# Tuning a nanobody against the OCT domain of Obg

The target is the OCT domain of the GTPase Obg from Leifsonia xyli subsp. xyli. Its binding site combines hydrophobic helix and strand surfaces, an exposed strand edge and several acidic loops.

Target sequence: PKTVDDSGFVVKVEGGSEGPVYRVLGAKPERWVAQTDFQNDEAIGYLAARLAKLGVEDQLVRVGAVAGSTVVIGRENGVVFDWEP

The binder is a 120-residue nanobody, starting as: QVQLQESGGGLVQPGGSLRLSCAASGFNISDYAVSWVRQAPGEGREWVSSIRGDGDRTFYAKSVKGRFTIARDNVKNTLYLLMDSLKSDDTAVYYCAKATYTRGVIYYSWGQGTQVTVSS

The predicted pose of the binder on its target:
Amino acid sequence: PKTVDDSGFVVKVEGGSEGPVYRVLGAKPERWVAQTDFQNDEAIGYLAARLAKLGVEDQLVRVGAVAGSTVVIGRENGVVFDWEP
Amino acid sequence: QVQLQESGGGLVQPGGSLRLSCAASGFNISDYAVSWVRQAPGEGREWVSSIRGDGDRTFYAKSVKGRFTIARDNVKNTLYLLMDSLKSDDTAVYYCAKATYTRGVIYYSWGQGTQVTVSS
Repeated sequence: PKTVDDSGFVVKVEGGSEGPVYRVLGAKPERWVAQTDFQNDEAIGYLAARLAKLGVEDQLVRVGAVAGSTVVIGRENGVVFDWEP
Repeated sequence: QVQLQESGGGLVQPGGSLRLSCAASGFNISDYAVSWVRQAPGEGREWVSSIRGDGDRTFYAKSVKGRFTIARDNVKNTLYLLMDSLKSDDTAVYYCAKATYTRGVIYYSWGQGTQVTVSS
């Protein structure tokens, strides 16, 4: 289920041949990534701050993401990152 | 001093094929997720595809899935995007990118882009 609590997001752990993928789903993080101009350093900084304040980073650690883990924010059109805490 | 340089763009007819290349330096593409992103005139940037550094995990936007293939050559430190069944909607500047998410910080490095034009 994708039920969202007061935080407004969930992290789903998806299996795969190379280990798990950590998918962040929720109206806010999905919208924030979609609206970010990734050529604009200030916009990227704002995105990172909003994700941190929402608790995305803490939840990634909580569910087991380690250095080198793949994080996706969004669904099929989600943005893919390397997690390096 | 991460550097990315795209090439291989051009003018193609609808239904045509094209292969884009991205030469990387300053990091080994085998160690990181690397992505293709595109920007059409007057639009924001749209994520297209990503490949994880170990080569087993690839990701595609719905709009390109089944038509585009992301690949890499670790010896040449080069990322590729093989584009088939091109449509006018695919017209854009294509960029390769390296994205890292660490606590409180996101790093994005971009190339200069290569133009793909699918003309009717």

Numbering runs sequentially along each chain, without an antibody scheme. Initially, the binder's CDR3 loop pairs with the target's backbone at D82 and E84, CDR1 sits against D82, and CDR2 lies near target G19 and V21.

All structures and binding outcomes here are computed predictions, not measurements. Each mutant is compared with the template, the best design so far.

## 1. A99K

The predicted verdict on A99K is a severely impaired binder. Binder A99 rests against target F81 and pairs its backbone with D82. The mutant has no reliable pose, but lysine plausibly crowds this spot.

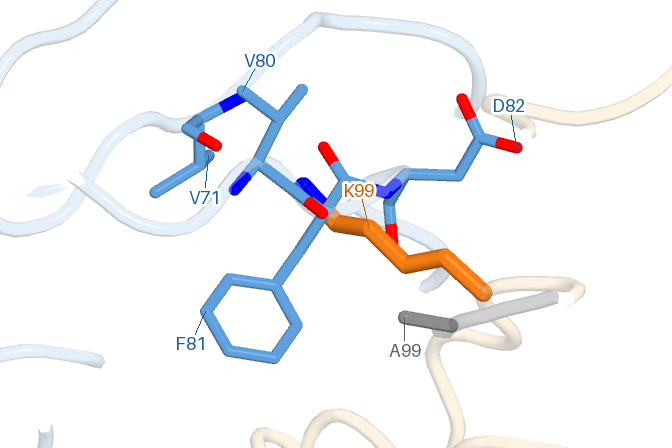
A99K laid onto the earlier pose, with the old side chain gray, the new one orange and target V71, V80, F81 and D82 blue. Throughout, dashed lines are the polar contacts of just the one model drawn; the description keeps to bonds found in a majority of the models.

## 2. R103N

R103N is predicted to be a large regression from the template. Binder R103 lies against target E57 and forms a salt bridge with D58. Short, neutral asparagine cannot replace that charge pairing, a likely cause, although the mutant's placement is uncertain.

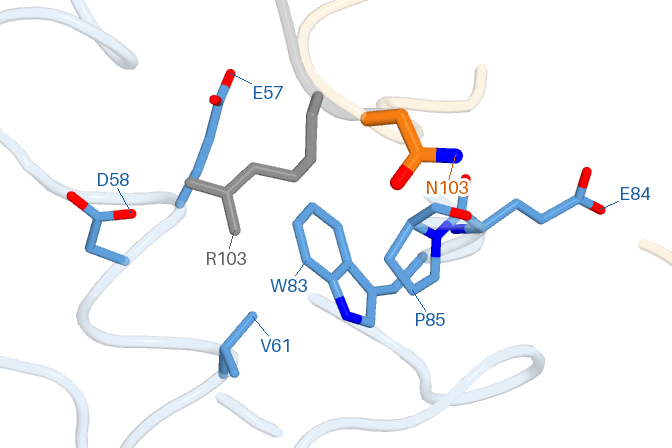
R103N laid onto the earlier pose, near target E57, D58 and P85.

## 3. D56K

D56K is modeled as roughly affinity-neutral. Binder D56 only grazes target E18, and lysine finds no lasting partner, which may explain why reversing the charge matters little. The template keeps aspartate.

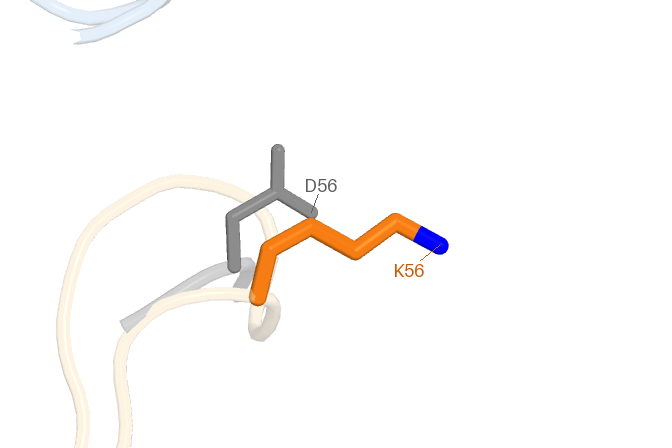
D56K, with the old binder laid onto the new pose and no target residue close enough to draw.

## 4. D54E

For D54E, the computed verdict is an improved binder, and it becomes the template. Glutamate adds reach to this CDR2 position without changing its charge. Both residues merely brush target E18, so the contacts do not explain the gain.

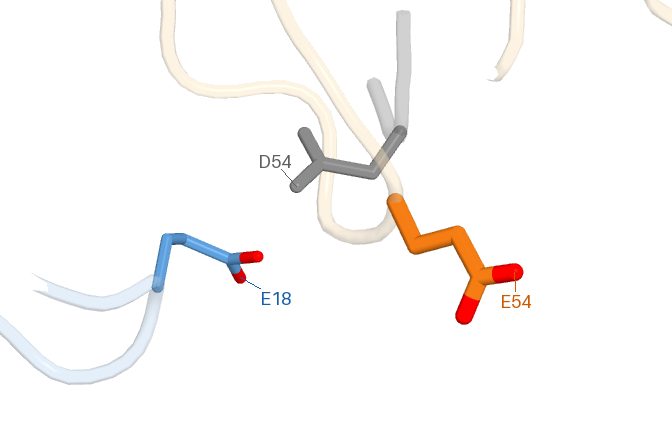
D54E beside target E18.

## 5. Y101H

Y101H marks a steep predicted decline from the template. In CDR3, Y101 nestles among target L51, V56, E57, L60, F81 and W83. Smaller, more polar histidine probably suits this largely hydrophobic pocket poorly, and no dependable pose emerges.

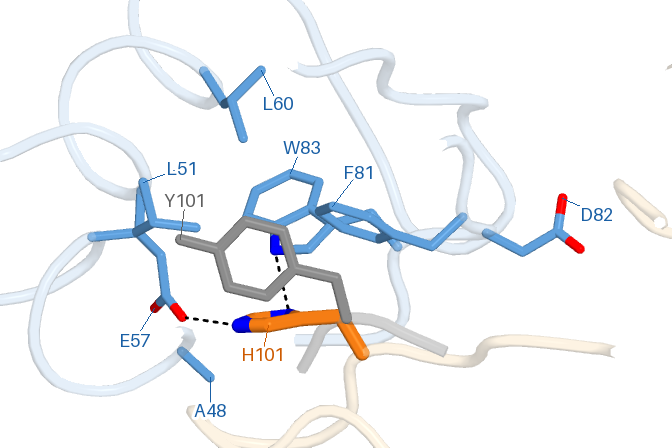
Y101H among target L51, E57, L60, F81 and W83.

## 6. D56K

On the template carrying E54, D56K is again expected to leave affinity about the same. Either side chain only skims target E18, so the opposite charge yields no steady salt bridge. The mutation is not kept.

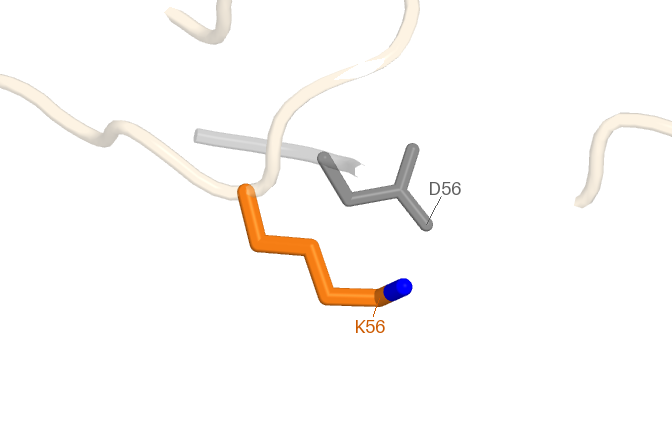
D56K, with no target residue near enough to show.

## 7. Y32H

The prediction for Y32H is a greatly improved binder, and it joins E54 in the template. In CDR1, tyrosine leans on target D82, while histidine keeps that contact and adds a hydrogen bond. The compact ring probably places a donor better for this acidic residue. Elsewhere, binder Q39 gains a hydrogen bond to target Q39.

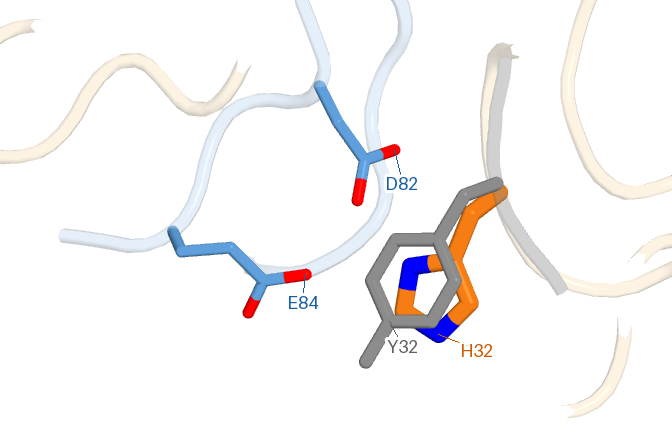
Y32H beside target D82 and E84.

## 8. S50R/R52N

S50R/R52N is a major computed step back from the template. Binder R50 retains serine's contact with target V80 but brings positive charge close to target R23. Binder N52 loses arginine's hydrogen bonds to the backbone of target E18 and G19. Either change could be responsible.

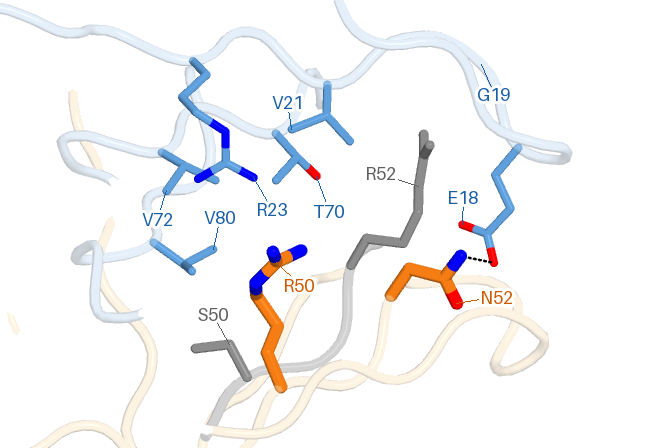
S50R/R52N near target E18, G19, R23, T70 and V80.

## 9. R57H/A99W

R57H/A99W sharply reduces predicted affinity. Binder H57 touches target G16 but gives up arginine's salt bridge to E14. Binder W99 keeps the backbone pairing and adds contacts with target F38 and V79. Lost charge pairing and excess bulk are both plausible causes, which this mutant cannot separate.

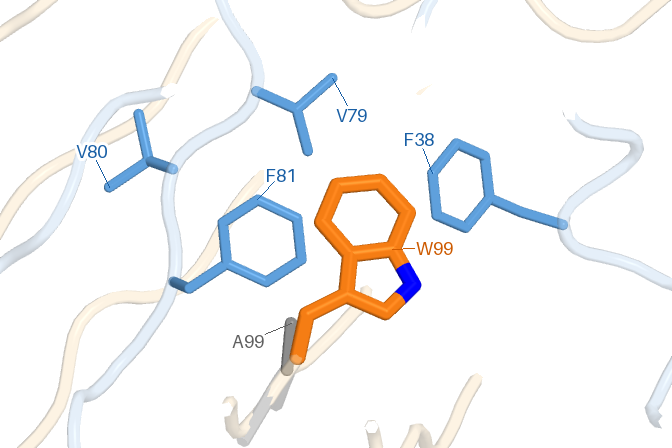
A99W against target F38, V79, V80 and F81.

## 10. R57G

The modeled verdict on R57G is an impaired binder. Glycine preserves the backbone hydrogen bond to target E18, while removing both the salt bridge to E14 and the like charge near R23. Binder R52 also loses contacts with target E18, so the cost may involve the surrounding loop.

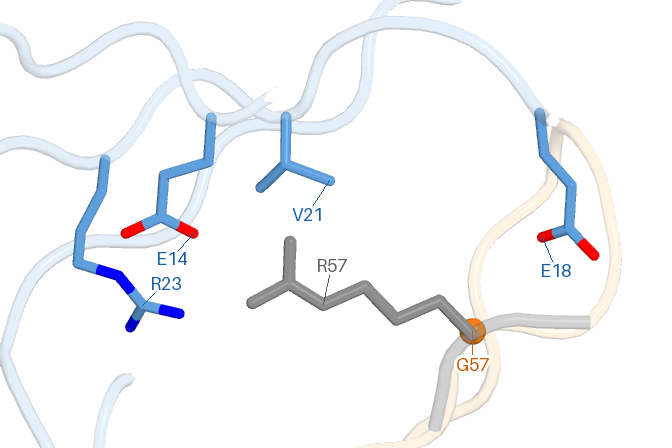
R57G near target E14, E18, V21 and R23.

## 11. D56G

D56G is predicted to fall behind the template. In this template, binder D56 makes a backbone hydrogen bond to target E18, despite their like charges. Glycine loses that bond, perhaps because its flexibility loosens the CDR2 turn.

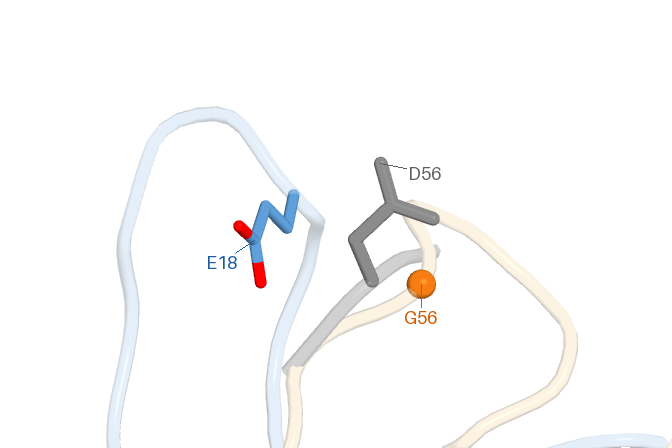
D56G beside target E18.

## 12. D56R/F59S

D56R/F59S is computed to be an affinity-reducing change. Binder R56 rests against target E18 without the earlier backbone bond, and S59 abandons phenylalanine's contacts with target V21, V72 and V80. Binder R57 also loses its salt bridge. Neither mutation can be blamed alone.

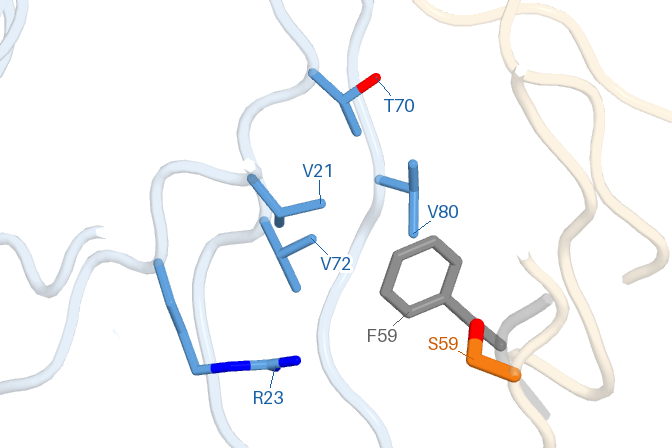
F59S facing target V21, V72 and V80.

## 13. R52W

For R52W, the predicted result is a much weaker binder. Tryptophan covers target V21, T70, V72 and V80 but forfeits the hydrogen bonds to E18 and G19. Hydrophobic contact apparently cannot replace arginine's ability to donate to several backbone carbonyls.

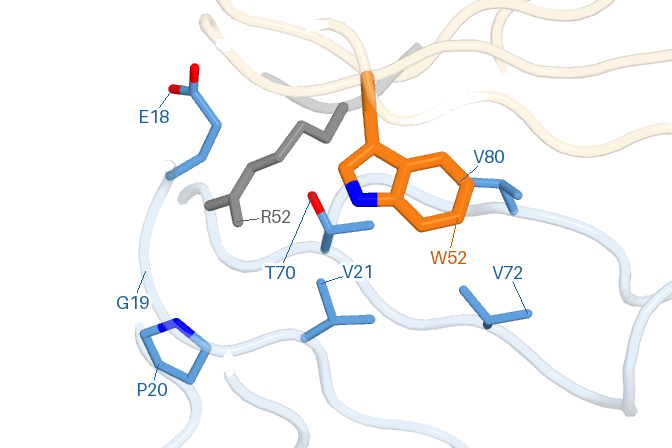
R52W among target E18, G19, V21, T70, V72 and V80.

## 14. A33L

A33L is a large modeled regression from the template. Leucine touches target V80, F81 and D82, but alanine's backbone hydrogen bond to D82 disappears, along with binder H32's contacts there. The larger side chain seems to push CDR1 off the strand.

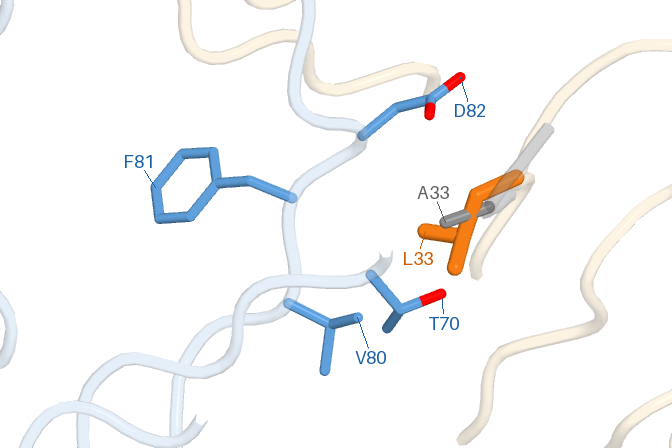
A33L against target T70, V80, F81 and D82.

## 15. Y101A

Y101A is expected to cut affinity severely. Alanine still pairs with the backbone of target D82 and E84, but its side chain reaches only F81, leaving L51, E57, L60 and W83. Together with Y101H, this suggests the pocket needs a large, mostly hydrophobic ring.

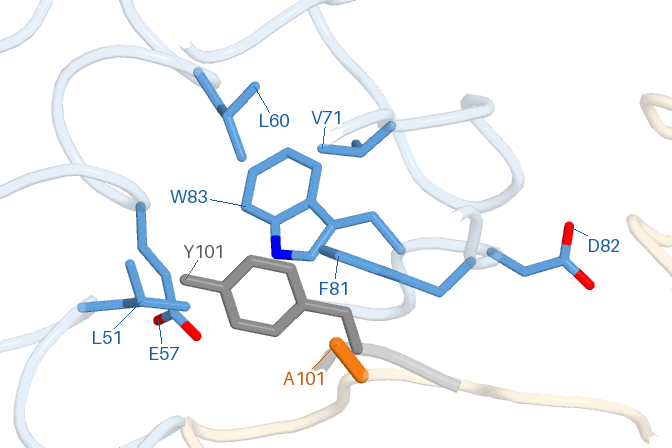
Y101A among target L51, E57, L60, F81 and W83.

## 16. R57G/F59L

The computed verdict on R57G/F59L is an improved binder, and both mutations enter the template. Binder G57 hardly reaches target E18, and L59 lets go of target V21, V72 and V80. Meanwhile, binder framework residues R45 and W47 gain hydrogen bonds to target N77.

R57G alone is unfavorable on the same template, so F59L makes the difference in this pairing, though it is untested by itself. The local losses do not explain the gain, which may come from the framework settling differently.

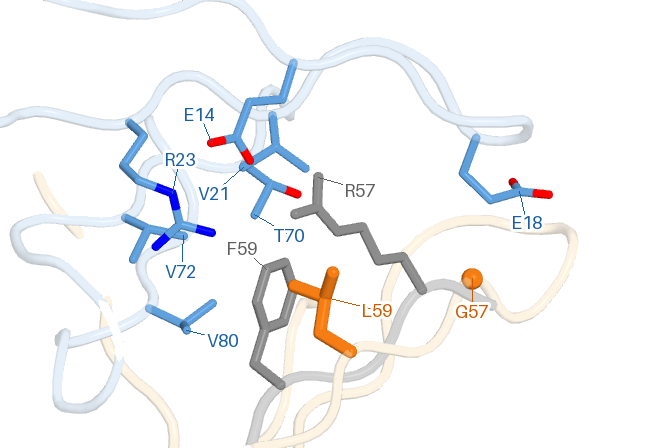
R57G/F59L near target E14, E18, V21, R23, V72 and V80.

## 17. R52F

R52F drops well below the template in predicted binding. Binder R52 now hydrogen-bonds to the backbone of target E18, G19 and P20. Phenylalanine contacts target V21, T70 and V80, but its ring has no donor. As with asparagine and tryptophan, losing hold of the loop is the likely cost.

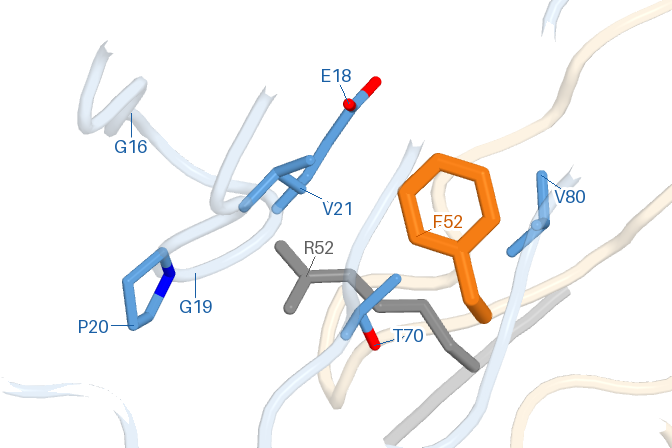
R52F near target E18, G19, P20, V21, T70 and V80.

## 18. A99R

A99R is modeled as strongly affinity-reducing. Arginine keeps the contacts with target F81 and D82 and reaches V79, but binder A33 loses its bond to D82, and binder R45 its bonds to target N77. Bulk here again appears to disturb the surrounding interface.

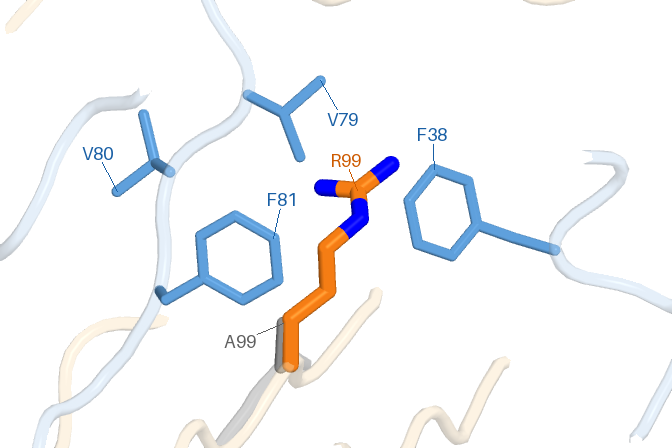
A99R against target F38, V79, V80 and F81.

## 19. A99G

The predicted verdict on A99G is a roughly equivalent binder, so alanine stays. Glycine gives up the contact with target F81 but preserves backbone pairing with D82. Staying small seems to matter more here than the methyl group's packing.

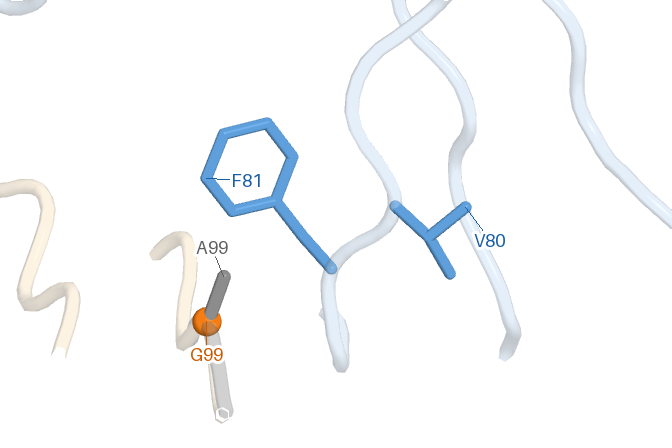
A99G beside target V80 and F81.

## What this target wants from a binder

The best design is Y32H/D54E/R57G/F59L, with a confidently modeled interface and much better predicted binding than the start.

Final sequence: QVQLQESGGGLVQPGGSLRLSCAASGFNISDHAVSWVRQAPGEGREWVSSIRGEGDGTLYAKSVKGRFTIARDNVKNTLYLLMDSLKSDDTAVYYCAKATYTRGVIYYSWGQGTQVTVSS

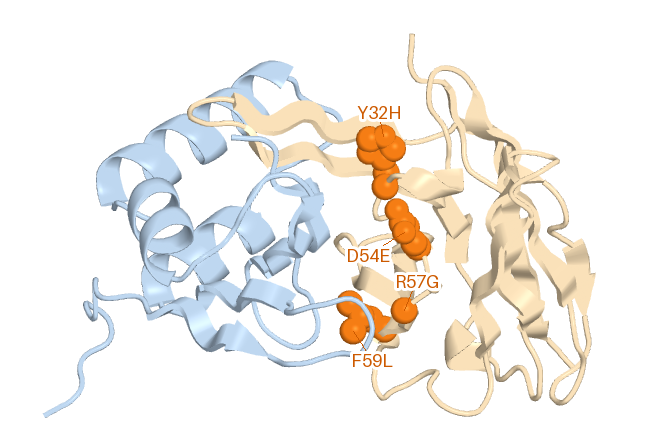
The final complex, with the target pale blue, the binder pale orange and side chains that differ from the start as orange spheres.

The predictions favor a CDR3 that pairs with the backbone of target D82 and E84. It works best with alanine or glycine at binder position 99, tyrosine at 101 to fill the hydrophobic pocket, and arginine at 103 opposite target D58. Binder I106 and Y108 cover more hydrophobic surface, though no mutant tests them.

In CDR1, they favor histidine at 32 to hydrogen-bond with target D82, beside a small alanine at 33. In CDR2, they favor arginine at 52 to grip the target backbone from E18 to P20. Binder E54 and the G57/L59 pair help for less clear reasons.

The changes to avoid in the binder are bulk at 33 or 99, a smaller residue at 101, asparagine at 103, an aromatic ring at 52 and glycine at 56. In these models, extra packing does not pay when it displaces hydrogen bonds along the target's strand and loops.